Biochemist: The target is the growth inhibitor PemK from Acidimicrobiia, possibly just one domain of it: MKWINIVLKLVKQIQAAQQERDPLAGKTTKREAPRNKIVEHGVRVEYTPDLDGDADPGEVVWAWVPYEEDATRGKDRPVVIIGRTAGDLAGVPLTSKNKGRADHVPVGTGAWDPKGRDSWAKVDRLLTIDADDVRREGAVLAKNRFDEVIGNLAKYHDLVRT

The binder is a nanobody, numbered sequentially along its chain: QVQLQESGGGLVQAGGSLRLSCAASGRTVSDYALGWFRQAPGKEREFVAAVSWSGRRTYNADSVKGRFTISRDNAKNTVSLQMNSLKPEDTAVYYCAAAPGLSDDPEDVVYWGQGTQVTVSS

Predicted structure:
Amino acid sequence: MKWINIVLKLVKQIQAAQQERDPLAGKTTKREAPRNKIVEHGVRVEYTPDLDGDADPGEVVWAWVPYEEDATRGKDRPVVIIGRTAGDLAGVPLTSKNKGRADHVPVGTGAWDPKGRDSWAKVDRLLTIDADDVRREGAVLAKNRFDEVIGNLAKYHDLVRT
Amino acid sequence: QVQLQESGGGLVQAGGSLRLSCAASGRTVSDYALGWFRQAPGKEREFVAAVSWSGRRTYNADSVKGRFTISRDNAKNTVSLQMNSLKPEDTAVYYCAAAPGLSDDPEDVVYWGQGTQVTVSS
Repeated sequence: MKWINIVLKLVKQIQAAQQERDPLAGKTTKREAPRNKIVEHGVRVEYTPDLDGDADPGEVVWAWVPYEEDATRGKDRPVVIIGRTAGDLAGVPLTSKNKGRADHVPVGTGAWDPKGRDSWAKVDRLLTIDADDVRREGAVLAKNRFDEVIGNLAKYHDLVRT
Repeated sequence: QVQLQESGGGLVQAGGSLRLSCAASGRTVSDYALGWFRQAPGKEREFVAAVSWSGRRTYNADSVKGRFTISRDNAKNTVSLQMNSLKPEDTAVYYCAAAPGLSDDPEDVVYWGQGTQVTVSS
């Protein structure tokens, strides 16, 4: 069911309209960057992409990713959701810039990148993802690619399979 | 499938103000982050400001922080840039831009406008 996405879109439209009508809206309704942070506990890995509801493991969403060199800055990136930790989503950011690094695992192309660029999962990074500040395209990482990401992710992080 | 049209450019004296507007049209406009880049003669195109798809998050280049304010109206599919305390260094062609997420990287931009000239005289 897509009702959560409908509600989120409605909330976004109301907030934008209020911002345009209220000259103080940018000062009083300005939101902080999402608090996506390094996972501190084991992550329960799942592959249950269900495009009818909330973002699920196996899905690729757009979310805020802090820069490694300066966490007060960042940008939105595609993030493959790989599981859950302490009730939150856990995800691995993608990059379109291949630097030949061992911790960049190729995942090919998909609906997450409208420019059709190749993507790599940055498996040295595992983040909690604020489900309230993601954007979904209905993109799903194929199971074989997901499994490759998980296999390499396990070299860097504590994962729990179901 | 997104089209972007800038307006509001022109000539302004240093210390003055100018408001740029960008009309966005097309399917899925509300799914994009919208923003502005600029390019002065002989320089590379540089990031100015962007606002997320929801309007909840904004990101400004350090050179314009505190002087420029970006906003969007998803009901009208417009993004605006209020430019205050303008300096001669702000002289450039300003381009409206659309990207799938909030980013200061021009390589992430999917759609560009045609640009509008801003000239700040001393």

How does it sit?

Structural biologist: Every structure and binding outcome here is a computed prediction, not a measurement. The binder's CDR3 runs alongside a target strand, with L102 against target W64 and its backbone hydrogen-bonded to target D76. Binder D104, D105, E107 and D108 face a basic patch formed by the target's R73, K75, K97 and R117. In CDR2, W53 rests on target D76, V134 and R135, while R56 and R57 pair with target aspartates. This design is our initial template.

Biochemist: Does L102G weaken or strengthen the predicted association?

Structural biologist: It weakens it greatly, and the mutant has no reliable docked position. Glycine could still make this CDR3 residue's backbone hydrogen bonds to target D76, but it has no side chain to lay against target W64. Lost hydrophobic contact and a floppier loop are plausible causes.

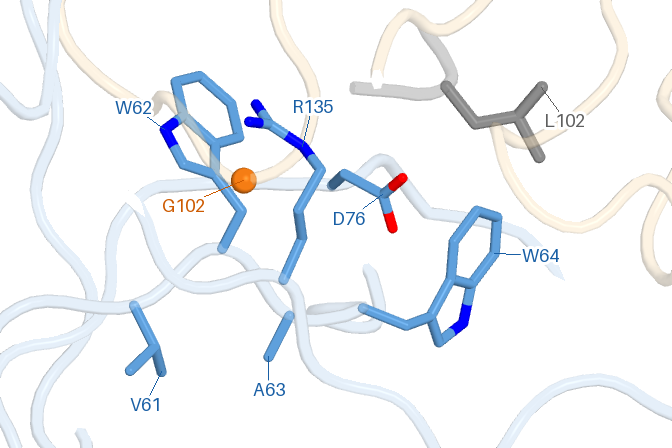
L102G near target W62, W64 and D76, with the old side chain gray, the new residue orange and target residues blue. In every panel, a dashed line is a polar contact in that particular model; only those that persist from model to model count as bonds in the text.

Biochemist: Does W53L/G101L/L102P/D104S improve affinity?

Structural biologist: No, predicted affinity drops sharply, with no dependable pose. Proline at binder 102 has no backbone NH to offer target D76. Leucine shrinks the CDR2 surface that W53 presents, serine cannot keep D104's salt bridge to target R73, and G101L adds bulk beside target W62. Any of these could contribute.

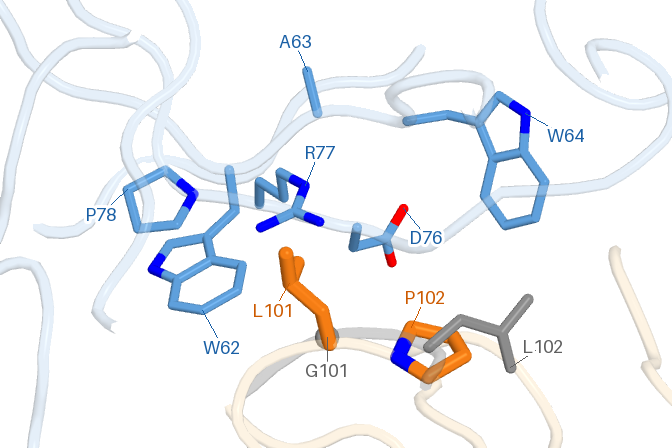
G101L and L102P beside target W62, W64 and D76.

Biochemist: How does G55I/Y59F/S103N/V109S alter the interaction?

Structural biologist: It is predicted to be much diminished, and the binder cannot be placed with confidence. Its G55 and Y59 only graze the target, S103 leans on target K75, and V109 bonds to target K115 through its backbone. Those contacts do not explain so large a loss; altered loop shapes might.

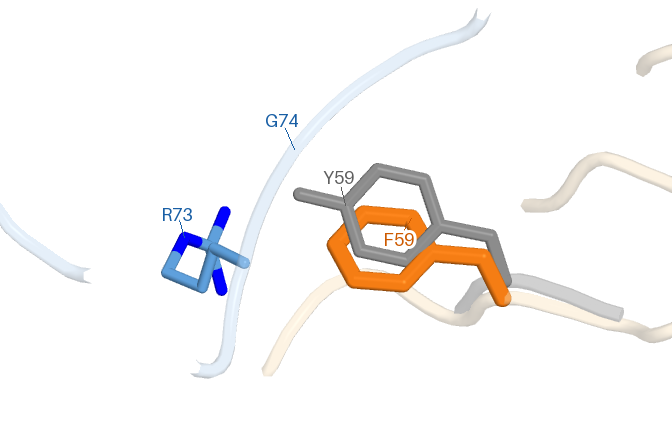
Y59F with target R73 and G74.

Biochemist: Does P100I make the binder less effective?

Structural biologist: Yes, less effective in the prediction. Isoleucine keeps this CDR3 position against target W62 and P114 and also reaches E137, but the backbone hydrogen bond to target R135 goes. Binder R57 gains contact with target W64 as L102 loses it, and the links from binder R56 to target D132 and binder E107 to target K97 break. I infer that proline's ring helps set the loop's shape.

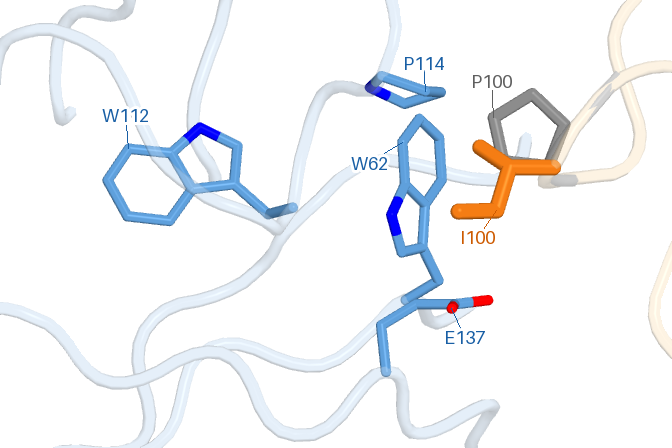
P100I among target W62, W112, P114 and E137.

Biochemist: Good or bad for binding: W53E/R56Y/G101L/L102Y?

Structural biologist: Very bad, as modelled, with no trustworthy arrangement. W53E puts a negative charge near target D76, and R56Y gives up the salt bridge to target D133. The other mutations crowd larger side chains into CDR3 beside target W62 and W64. Repulsion and crowding are both possible, and this mutant cannot separate them.

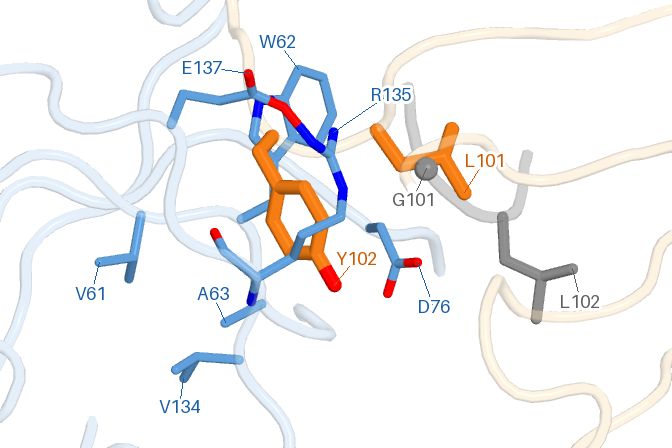
L102Y and G101L near target W62, D76, V134 and R135.

Biochemist: Briefly: S54R and binding?

Structural biologist: It is predicted to impair it. The CDR2 serine only brushes target A16, and arginine finds no lasting partner. The binder shifts, losing the R56 hydrogen bond to target D132, the R57 salt bridge to target D133 and the E107 salt bridge to target K97. The cost seems to be indirect.

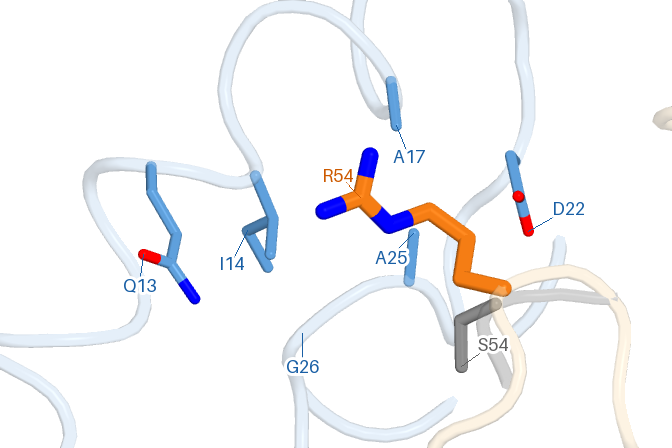
S54R with target Q13, I14, A17 and D22.

Biochemist: Is the association weaker or stronger with D31S/P100T/S103Q/V110S?

Structural biologist: Far weaker by prediction, without a credible pose. In the template, CDR1's D31 lies against target R135, while CDR3's P100 meets target W62 and P114, S103 meets K75 and V110 meets K115. Making positions 100 and 110 polar may spoil their nonpolar contacts, though neither mutation is isolated here.

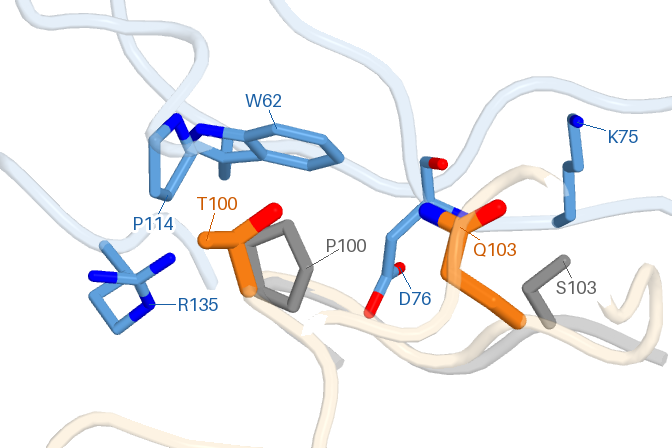
P100T and S103Q near target W62, K75, P114 and R135.

Biochemist: Does affinity improve with G55S/P100I/G101E/D104P?

Structural biologist: No, computed affinity falls steeply, and the placement is uncertain. P100I is already unfavorable alone. In addition, G101E brings an acid close to target D76, and D104P removes the side chain that engages target Y67 and R73. Whether the peripheral G55S matters is unknown.

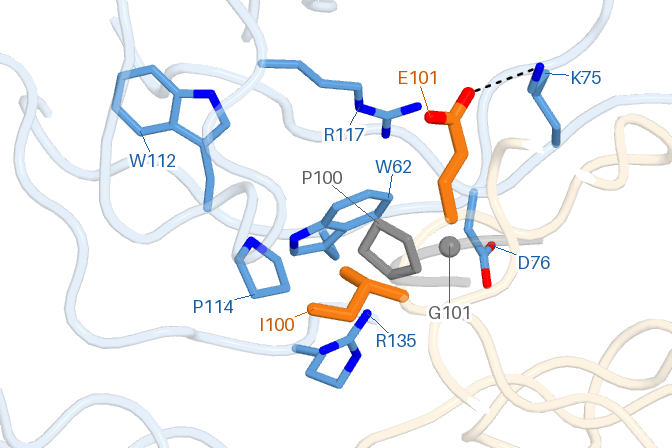
P100I and G101E among target W62, D76, P114 and R135.

Biochemist: What does D104E do to the interaction?

Structural biologist: The predicted interaction is enhanced. Glutamate keeps this CDR3 position's salt bridge to target R73 but drops the hydrogen bond to target Y67. The binder shifts, losing R56's bond to target D132 and the salt bridges from D105 and E107 to target K75 and K97, respectively. The contacts therefore do not explain the gain, although a longer side chain might reach the arginine more comfortably. This mutant becomes the template.

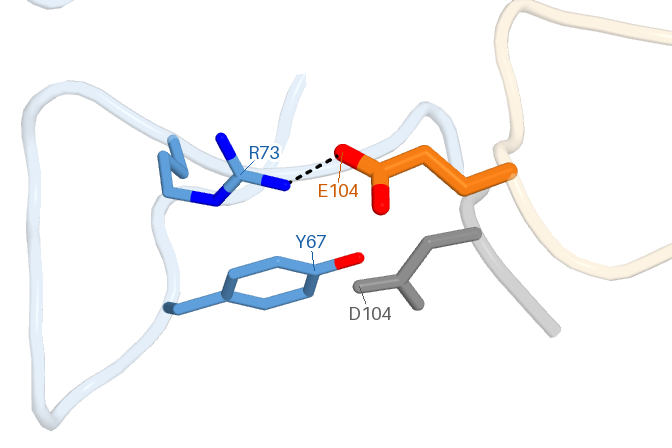
D104E with target Y67 and R73.

Biochemist: Does L102V render this template less effective?

Structural biologist: Yes, far less effective in the model, with no well-defined complex. Valine is still hydrophobic, but it is shorter and branches nearer the backbone. In this version of CDR3, it may struggle to reach target W64 while keeping the backbone bonds to target D76.

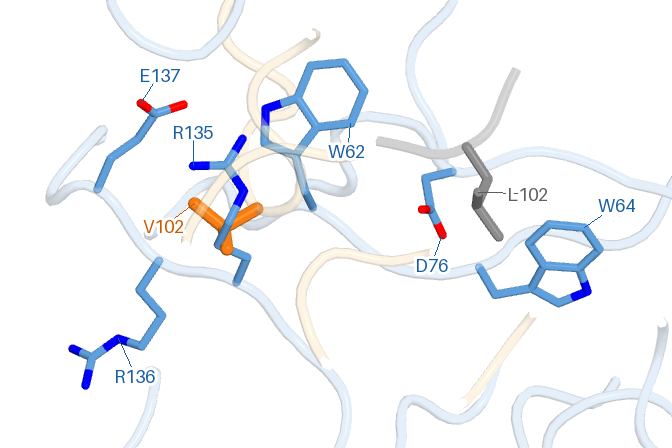
L102V near target W62, W64 and D76.

Biochemist: Is T58L/Y59F/G101S/D105T good or bad for binding?

Structural biologist: The prediction is very bad, and no convincing pose emerges. Binder T58, Y59 and G101 make only glancing contacts. The clearest chemical loss is D105's salt bridge to target K97, which neutral threonine cannot form, but the other mutations may share the blame.

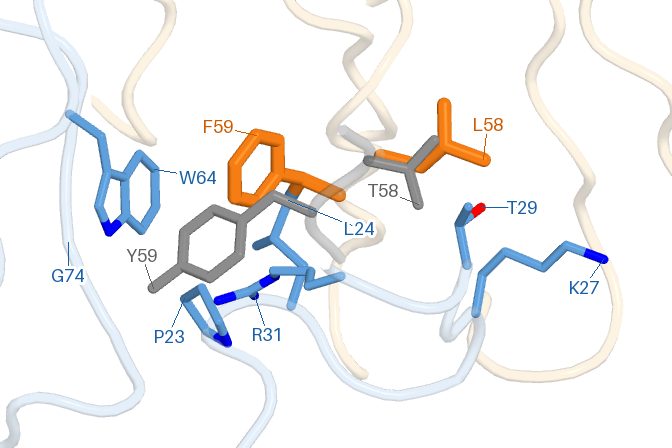
Y59F and T58L near target T29, R31, W64 and G74.

Biochemist: In short, R56Y/R57L/D105N/E107D and binding?

Structural biologist: Predicted binding is severely impaired, and the docking is unreliable. Binder R56 has no stable contact in this template, and E107 bonds to target K115 and R117 through its backbone. R57L and D105N look more suspect, since they remove the charges that pair with target D76 and K97, respectively.

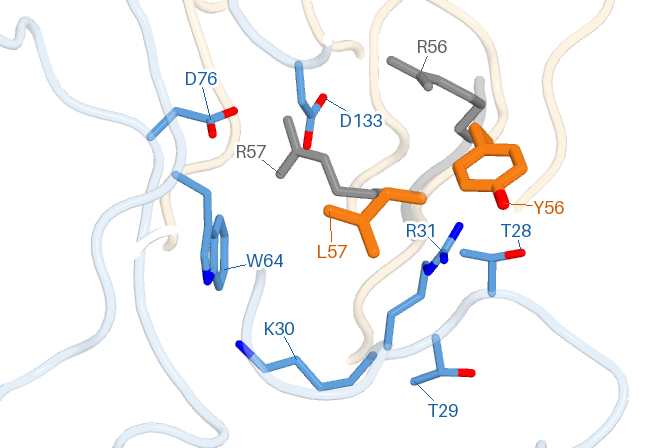
R56Y and R57L near target R31, W64, D76 and D133.

Biochemist: Does A99G/L102V/P106D/E107D weaken or strengthen the association?

Structural biologist: It is predicted to strengthen it. Binder V102 keeps both the contact with target W64 and the backbone bonds to target D76, and D107 keeps the backbone bonds to target K115 and R117. Positions 99 and 106 have no steady target contact before or after. The pose shifts: binder W53 gains contact with target V134 and R57 with target W64, while P100 loses its hydrogen bond to target R135.

Since L102V does so poorly alone, its effect evidently depends on the surrounding loop. Adding a glycine and removing a proline may let CDR3 settle differently, but no single mutation can take the credit. The whole set carries forward as the template.

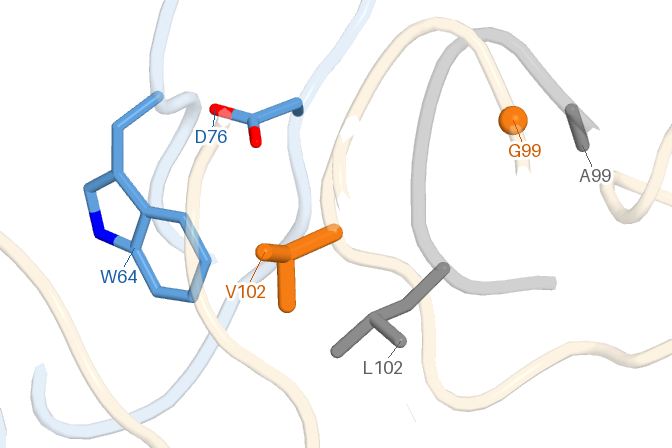
L102V and A99G with target W64 and D76.

Biochemist: Is affinity improved by R56H/R57D/T58I/Y59Q?

Structural biologist: No, expected affinity drops a great deal. Binder R57 lies against target W64 and pairs with target D76 and D133; aspartate abandons these for target R31. H56 also turns to target R31, leaving target D132 and D133. Binder I58 has no steady contact, and Q59 just skims target G74.

As the binder shifts, its W53 comes away from target W62 and D76. Its P100 regains the bond to target R135 and D107 pairs with target K97, but these do not compensate. I infer that this part of CDR2 is better off facing the target's acids.

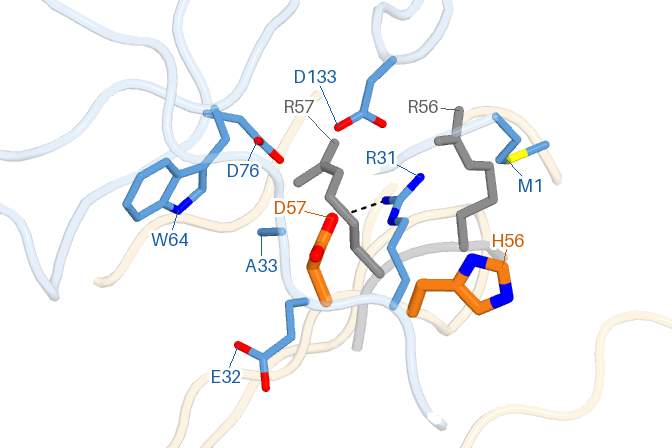
R57D and R56H among target R31, W64, D76 and D133.

Biochemist: How is the interaction altered by R56G/Y59D/G101R/E104D?

Structural biologist: It is greatly diminished in the prediction, with no secure placement. R56G removes the side chain that meets target D132 and D133, and G101R introduces a bulky cation beside target W62 and D76. E104D undoes the earlier favorable mutation facing target R73, while Y59D changes a residue with no stable contact. Their contributions cannot be separated.

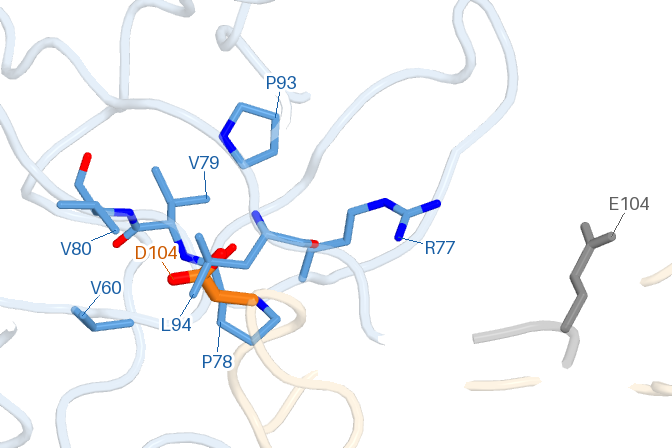
E104D with target R77, P78, V79 and P93.

Biochemist: Which design comes out best overall?

Structural biologist: The one carrying A99G/L102V/D104E/P106D/E107D, all in CDR3. Its interface is confidently modelled, and it is predicted to bind far better than the starting design: QVQLQESGGGLVQAGGSLRLSCAASGRTVSDYALGWFRQAPGKEREFVAAVSWSGRRTYNADSVKGRFTISRDNAKNTVSLQMNSLKPEDTAVYYCAAGPGVSEDDDDVVYWGQGTQVTVSS

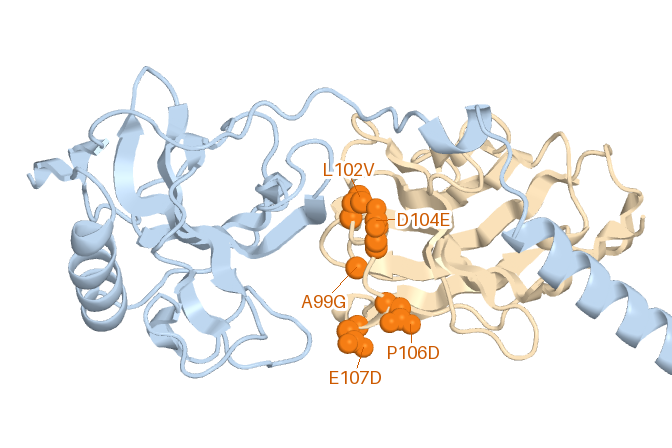
The whole final complex, with the target pale blue, the binder pale orange and side chains that differ from the start as orange spheres.

Biochemist: What does this target want from a binder?

Structural biologist: The predictions favor a CDR3 whose backbone bonds to target D76 at position 102, with an aliphatic side chain there against target W64. Leucine suits the starting loop, and valine works only alongside other loop mutations. Proline is preferred over isoleucine at binder 100, against target W62 and P114.

The target's basic patch is matched by acids: binder E104 with target R73, D105 with K97, and D108 with K75 and R117. Binder 107 and 109 add backbone bonds to target K115. In CDR2, the favored design keeps the broad ring of W53 against target W62, D76, V134 and R135, and arginines at 56 and 57 facing the target's aspartates.

The predictions argue against glycine at binder 102 and arginine at 54. They also discourage replacing G101 or removing the charges at 56, 57 and 105, although that evidence comes only from combined mutants.